User: The target is a MarR family DNA-binding transcriptional regulator from Actinomycetes: MPVDAGELYVVLRRVRPLHLLSARAVTAALAGEQVTMGVRALLEALLDTGPAPVPAIARTLSLPRQVIQRLVDQARGLGLVTTAPNPAHRRSPLVVLTDEGRAAFDRIHDAELRALGPIAAGLDPGDVAAAVRVLDALVTGIGRITADAPPVPIEEAP

The starting design is a 64-residue minibinder: MTPTEKLEMLLEKIKKAKGKRRKEAYDQAMDVFIEIHINGEPPTKEQYKILDKISKVMEESKKE

Backbone model:
Amino acid sequence: MPVDAGELYVVLRRVRPLHLLSARAVTAALAGEQVTMGVRALLEALLDTGPAPVPAIARTLSLPRQVIQRLVDQARGLGLVTTAPNPAHRRSPLVVLTDEGRAAFDRIHDAELRALGPIAAGLDPGDVAAAVRVLDALVTGIGRITADAPPVPIEEAP
Amino acid sequence: MTPTEKLEMLLEKIKKAKGKRRKEAYDQAMDVFIEIHINGEPPTKEQYKILDKISKVMEESKKE
């Protein structure tokens, strides 16, 4: 029997509370670190892409370039990133993760994983795999709906 | 306060403040964009428009 839309919506209703709780947990985990949520997002993006110029990072994170530049300046001041020449675009230096930046992210991520450990211990791997498939289907399917529809203002209050 | 309302309030602070206080208000405005990202949403066109106004004030303040 296929899932009806109401059953699928039950999953959607959980997404925002989960995201907000997860963000709070990460913020709390950063309390003893010099790394902010924004800098963490920058480091994570660089681990995924490798060296990248500010405009590319801005596209990856869906943030204005000025915000990314501020995050880069903060991370550079902490020794977590550096810049290198960009032979393709002289005015857009590559932002490069330093060894210290990788170590800082690994430390933060290890703490996050330790916090998840007791939750993970109570879950079946098959259920986790199924949840991933459902969430991926939602991301893909909702993405198609929004690509085919006129833009909807996103100025609603949280 | 919505993110848009906060950005508008910070724009007014940036127009009135000078020196360190202006930079602090600017930094707070950039933090609002980070908050928007953490909440899982891209900035809206209106929020980018407010950012353009903030950028203009910051650029003009270099002539003070």

Where do they meet?

Expert: All structures and outcomes here are computed, not measured. On the binder's second helix, Met30, Phe33, Ile34 and His37 cover a largely nonpolar target patch including Leu63, Pro64, Val67 and Leu71, while Asp27 and Asp31 form salt bridges with target Arg70. The following loop reaches target Arg16 and His19, and the third helix meets target Pro64 and Gln66.

User: Call the best design so far the parent. What does the binder substitution p.Ile38Asp do?

Expert: It is predicted to be harmful and is dropped. Ile38, on the second helix, rests against target Met37, its backbone hydrogen-bonded to target His19. Aspartate keeps the Met37 contact but bonds to the target's Gly38 backbone instead. The binder shifts, losing contact with target Leu61. A charge may be costly beside this nonpolar surface.

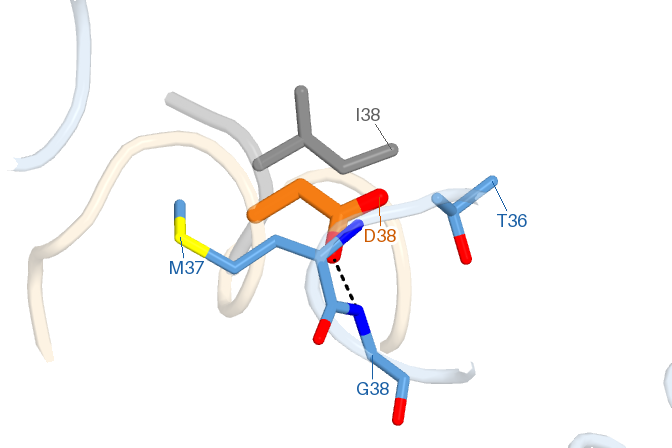
p.Ile38Asp near target Thr36, Met37 and Gly38 (blue), with the old side chain gray, the new one orange and the old binder laid onto the new pose. Only one of the repeated predictions is pictured each time, with dashes for its possible hydrogen bonds; the text goes by what most predictions agree on, which may be fewer bonds.

User: And p.His37Tyr, next door?

Expert: The modelled interface improves, making this the parent. Tyrosine gives up histidine's hydrogen bond to the target's Leu61 backbone, but still lies against target Leu61 and Leu63 and also reaches Ala41. The larger ring probably fills this nonpolar space better.

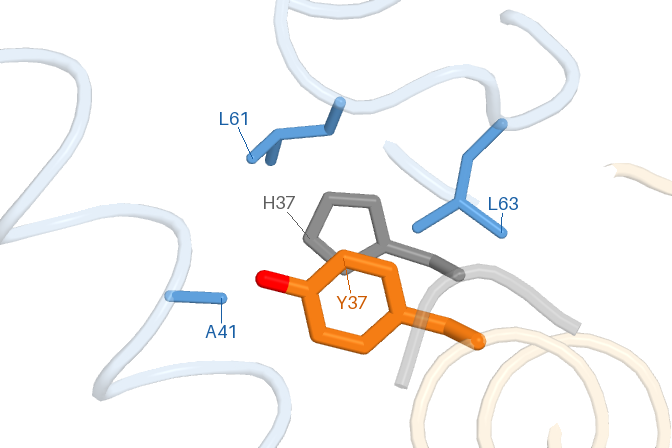
p.His37Tyr with target Ala41, Leu61 and Leu63.

User: What about p.Asn39Arg, p.Gly40Leu, p.Tyr48Ile and p.Ser55Gln together?

Expert: The calculation strongly disfavors them, so the parent stays. Binder Leu40 meets target His19, but position 39 loses its backbone hydrogen bond to target Arg16, 48 leaves target Pro64, and 55 touches target Gln66 without its former hydrogen bond. The binder also moves, and no single substitution can be blamed.

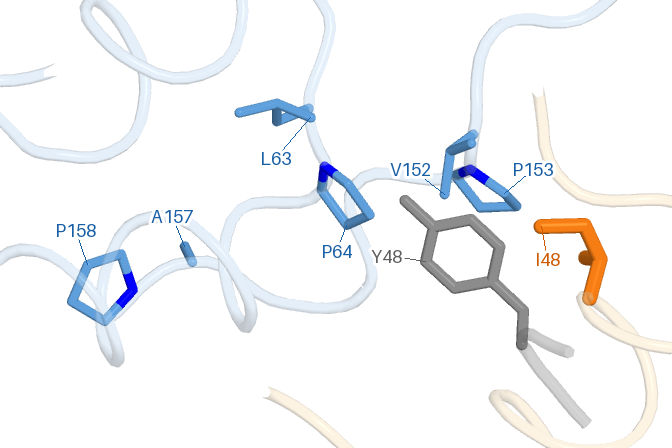
p.Tyr48Ile with target Leu63, Pro64 and Pro153.

User: How does p.Ile34Gly fare?

Expert: It is far inferior by the score and is discarded. Ile34 nestles against target Gly38, Val67 and Leu71, whereas glycine only grazes Val67. The pose changes, and binder Met30 and Phe33 lose their hold on Val67. This suggests a lost hydrophobic anchor, though glycine may also loosen the second helix.

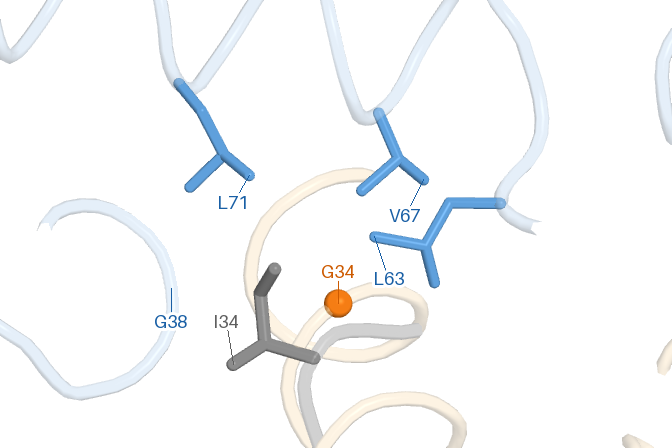
p.Ile34Gly with target Gly38, Val67 and Leu71.

User: What happens in the loop with p.Pro43Phe?

Expert: This is expected to be a stronger binder and becomes the parent. Proline only brushes target Ser62 and Pro64, while phenylalanine settles onto Leu63 and Pro64, plausibly burying more nonpolar surface. Other contacts rearrange: binder Asp31 gains a hydrogen bond to target Gln74, and binder Phe33 and Tyr37 leave target Pro64 and Leu61, respectively.

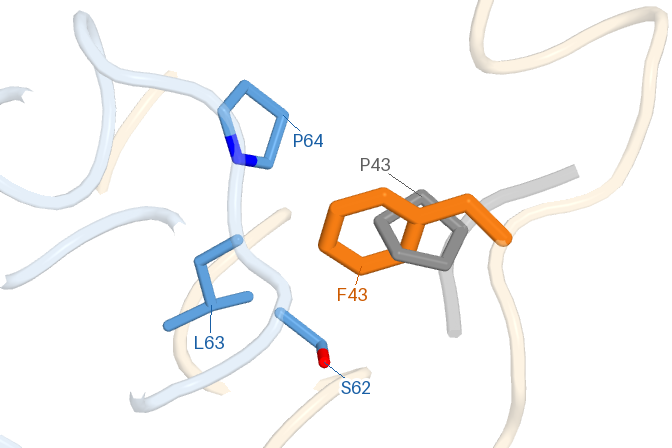
p.Pro43Phe with target Ser62, Leu63 and Pro64.

User: And p.Tyr37Ile, p.Ile38Leu, p.Asn39Thr and p.Phe43Val in one trial?

Expert: The modelled interface deteriorates sharply, and none is kept. Binder Ile37 and Leu38 still make nonpolar contacts, but Thr39 makes no lasting contact, Val43 loses target Leu63 and Pro64, and the salt bridge to target Arg16 breaks. Removing the aromatic rings may matter, though this trial cannot isolate that.

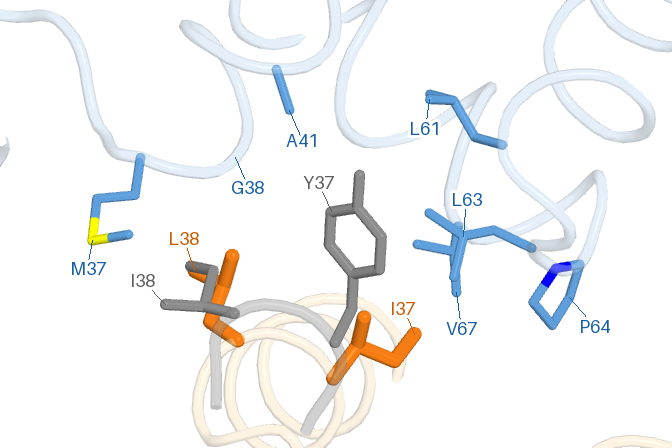
p.Ile38Leu and p.Tyr37Ile with target Met37, Gly38, Leu63 and Val67.

User: What does p.Pro42Phe do?

Expert: It is predicted to be harmless but offers no gain, so the parent stands. Neither loop residue holds onto the target. As the binder shifts, its Asn39 backbone bonds to target His19, while its Glu41 loses the salt bridge to target Arg16.

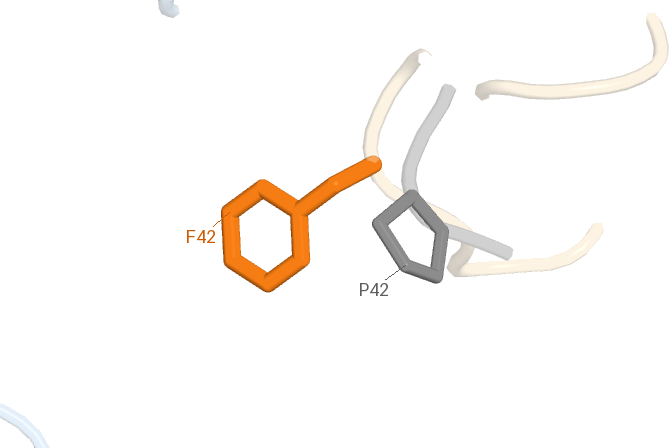
p.Pro42Phe, with no target residue close enough to draw.

User: How about p.Asn39Tyr, p.Gly40Ser, p.Lys45Val and p.Glu46Met?

Expert: The result is expected to be a much weaker binder and is set aside. Binder Ser40 hydrogen-bonds to target His19, as glycine's backbone does, and Val45 gains target Pro153. Binder Tyr39 remains marginal and Met46 stays out of contact. These contacts do not explain the drop.

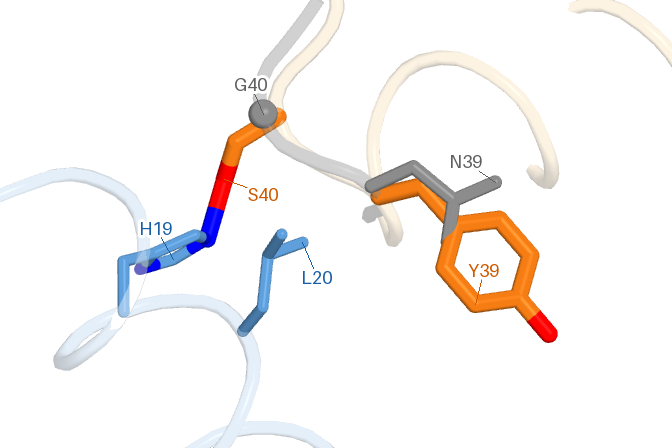
p.Gly40Ser and p.Asn39Tyr with target His19 and Leu20.

User: And p.Phe33Ile, on the second helix?

Expert: It is predicted to be very harmful and is rejected. Both side chains touch target Val67, but with isoleucine, binder Phe43 loses target Pro64. The Phe33 ring may therefore help position the loop.

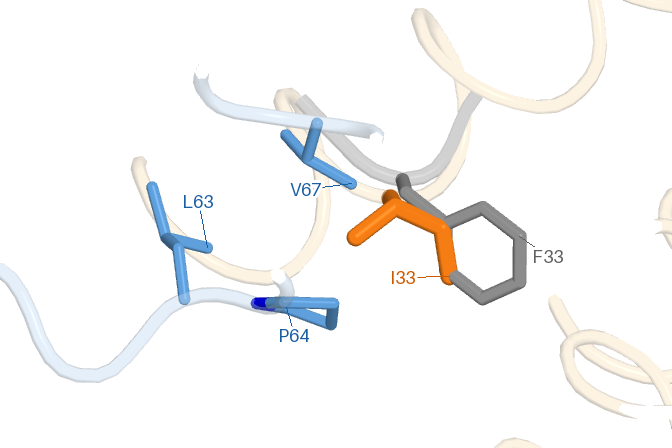
p.Phe33Ile with target Leu63, Pro64 and Val67.

User: What comes of p.Thr4Val, p.Tyr26Ser, p.Glu41Lys and p.Lys45Leu?

Expert: The set is inferior by the score and is not retained. Binder positions 4 and 45 have no stable target contact either way, and 26 loses a faint touch on target Gln66. Binder Lys41 removes the salt bridge to target Arg16 and might repel it, but its share is unknown.

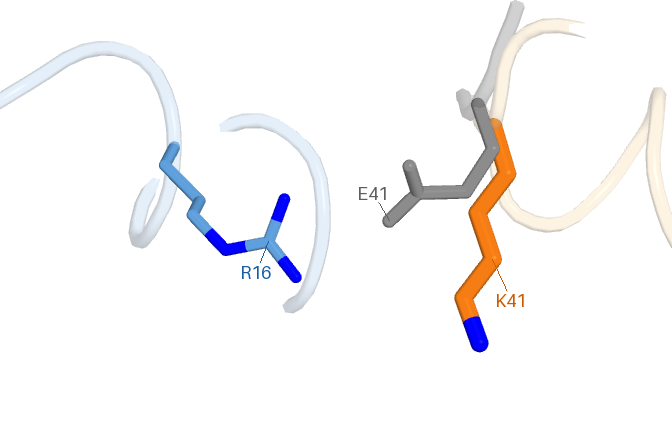
p.Glu41Lys with target Arg16.

User: What about p.Glu41Tyr alone?

Expert: The score is about level, leaving the parent in place. A hydrogen bond to target Arg16 replaces the loop's salt bridge, and the shifted binder's Asn39 backbone bonds to target His19. A negative charge here appears dispensable.

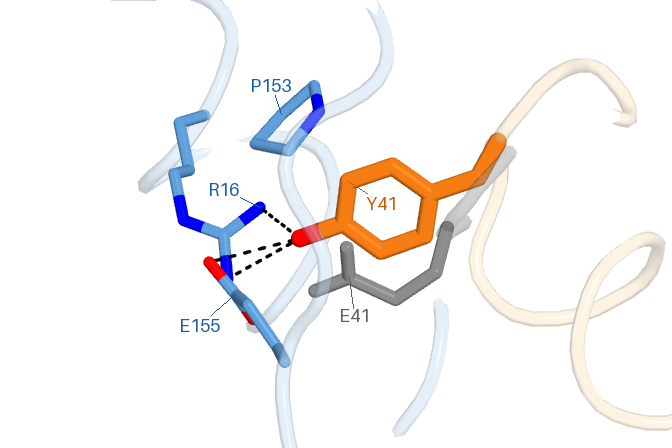
p.Glu41Tyr with target Arg16, Pro153 and Glu155.

User: And p.Asp52Arg, on the third helix?

Expert: The calculation is indifferent, so the parent is unchanged. Aspartate has no lasting target partner, and arginine merely skims target Pro153, apparently adding little.

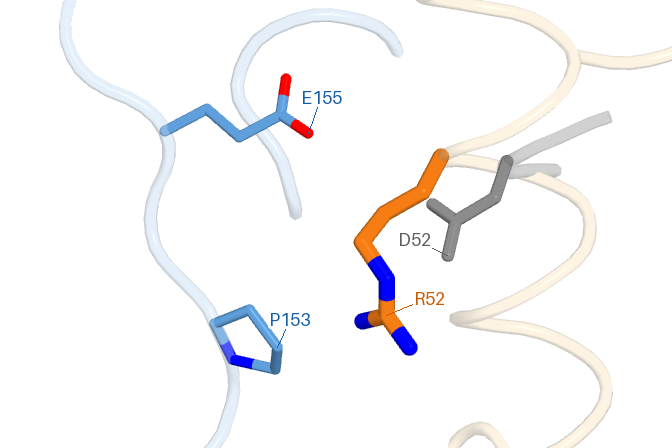
p.Asp52Arg with target Pro153 and Glu155.

User: How does p.Thr44Ala compare?

Expert: It is predicted to be neutral and is not adopted. Neither side chain engages the target from this loop position, which may explain the tolerance.

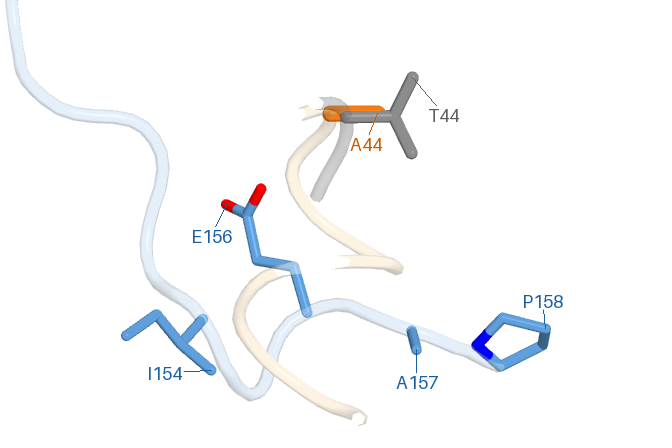
p.Thr44Ala with target Ile154, Glu156, Ala157 and Pro158.

User: What about p.Lys45Pro?

Expert: The modelled interface neither improves nor deteriorates, and the parent remains. Neither residue makes a persistent target contact. Proline often disrupts helices, but is probably tolerated here because the third helix is just beginning.

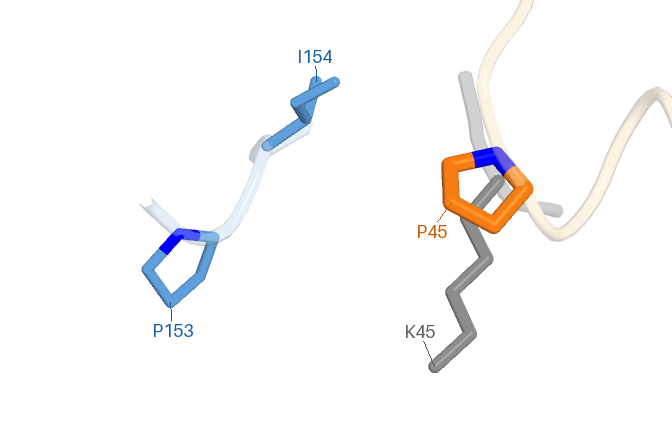
p.Lys45Pro with target Pro153 and Ile154.

User: What do p.Ile38Asn, p.Asn39Val, p.Pro42Phe and p.Asp52Arg do together?

Expert: They are favored by the calculation, and all enter the parent. Binder Asn38 keeps isoleucine's contact with target Met37 and hydrogen-bonds to the target's Gly38 backbone, while the bond from its own backbone to target His19 goes. In the shifted pose, binder Tyr37 gains target Met37 and Gly38, and binder Arg52 forms a salt bridge with target Glu156. Binder Val39 is out of contact, and Phe42 only grazes target Arg16 and His19.

Asparagine may offer aspartate's hydrogen bond without the cost of a charge. However, the substitutions at 42 and 52, each neutral alone, could contribute in combination, so none gets sole credit.

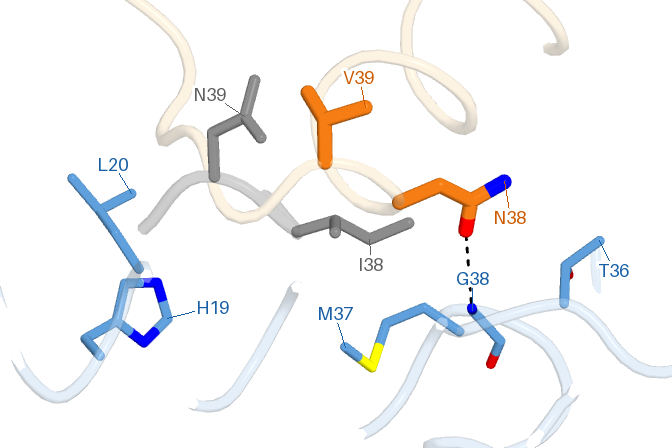
p.Ile38Asn and p.Asn39Val with target His19, Met37 and Gly38.

User: And p.Ser55Gln by itself?

Expert: Predicted binding is about the same, so serine stays. Either side chain hydrogen-bonds to target Gln66 from the third helix, suggesting room for different lengths.

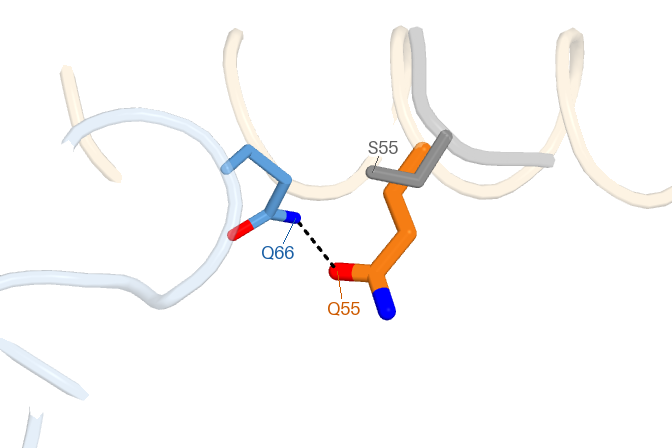
p.Ser55Gln with target Gln66.

User: What happens with p.Asn38Thr?

Expert: The calculation disfavors it, and asparagine is retained. Threonine still touches target Met37 but loses the bond to the target's Gly38 backbone. The binder moves, its Tyr37 leaving target Met37 and Gly38, and its Gly40 losing a bond to target His19. The shorter, branched side chain may not reach the same backbone partner.

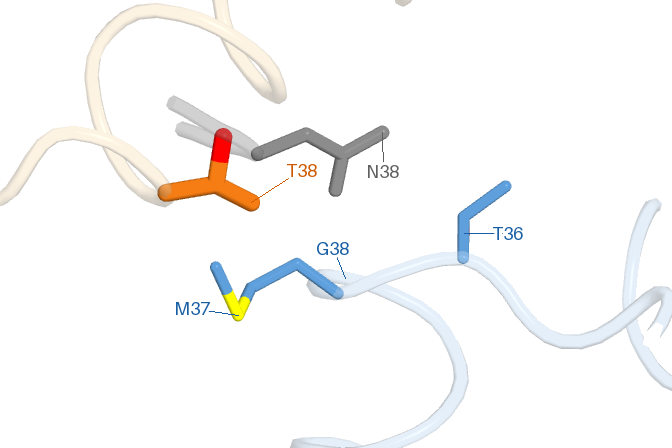
p.Asn38Thr with target Thr36, Met37 and Gly38.

User: How about p.Ser55Asp?

Expert: It is roughly equal by the score and is not carried forward. Aspartate preserves serine's hydrogen bond to target Gln66, which seems to accept varied polar partners.

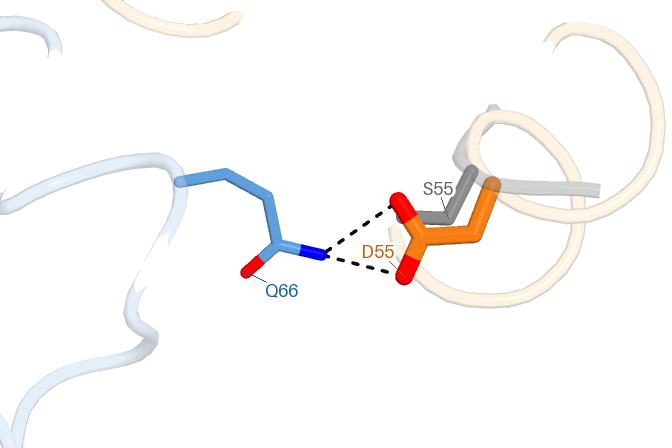
p.Ser55Asp with target Gln66.

User: And p.Phe43Asn?

Expert: A far weaker binder is expected, so phenylalanine stays. The small polar side chain loses the ring's contacts with target Leu63 and Pro64, supporting the inference that this loop position needs nonpolar bulk.

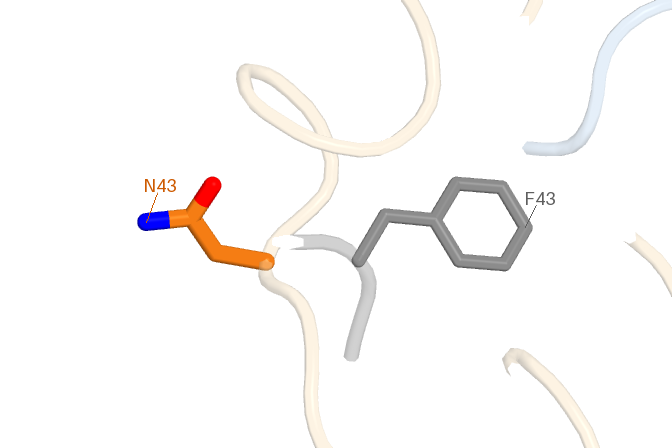
p.Phe43Asn, with the old binder laid onto the new pose and no target residue close enough to draw.

User: Which design is best overall?

Expert: The one carrying p.His37Tyr, p.Ile38Asn, p.Asn39Val, p.Pro42Phe, p.Pro43Phe and p.Asp52Arg. It is far superior to the start by the score, and its interface is predicted with confidence.

Its sequence is: MTPTEKLEMLLEKIKKAKGKRRKEAYDQAMDVFIEIYNVGEFFTKEQYKILRKISKVMEESKKE

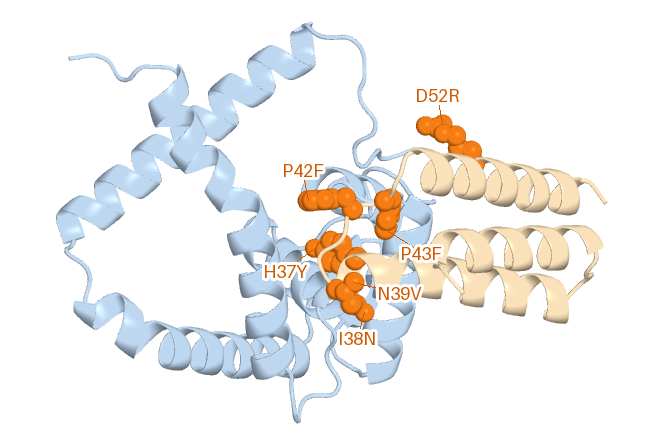
The final complex, with the target pale blue, the binder pale orange and side chains that differ from the start as orange spheres.

User: What does this target want from a binder?

Expert: The predictions favor bulky, largely nonpolar side chains at the center: binder Phe33 on target Val67, Ile34 on target Arg70 and Leu71, Tyr37 among target Met37, Ala41 and Leu63, and Phe43 on target Leu63 and Pro64. Beside them, they favor a neutral hydrogen-bonding group that reaches the target's Gly38 backbone, as binder Asn38 does.

Around the edge, the best model pairs binder Asp27 and Asp31 with target Arg70, and binder Arg52 with target Glu156, though no trial isolates the value of those salt bridges. Binder position 55 accepts serine, glutamine or aspartate opposite target Gln66, and positions 41, 42, 44 and 45 tolerate the single substitutions tried.

The predictions argue against glycine at binder position 34, replacing the rings at 33 or 43 with smaller side chains, and aspartate or threonine at 38.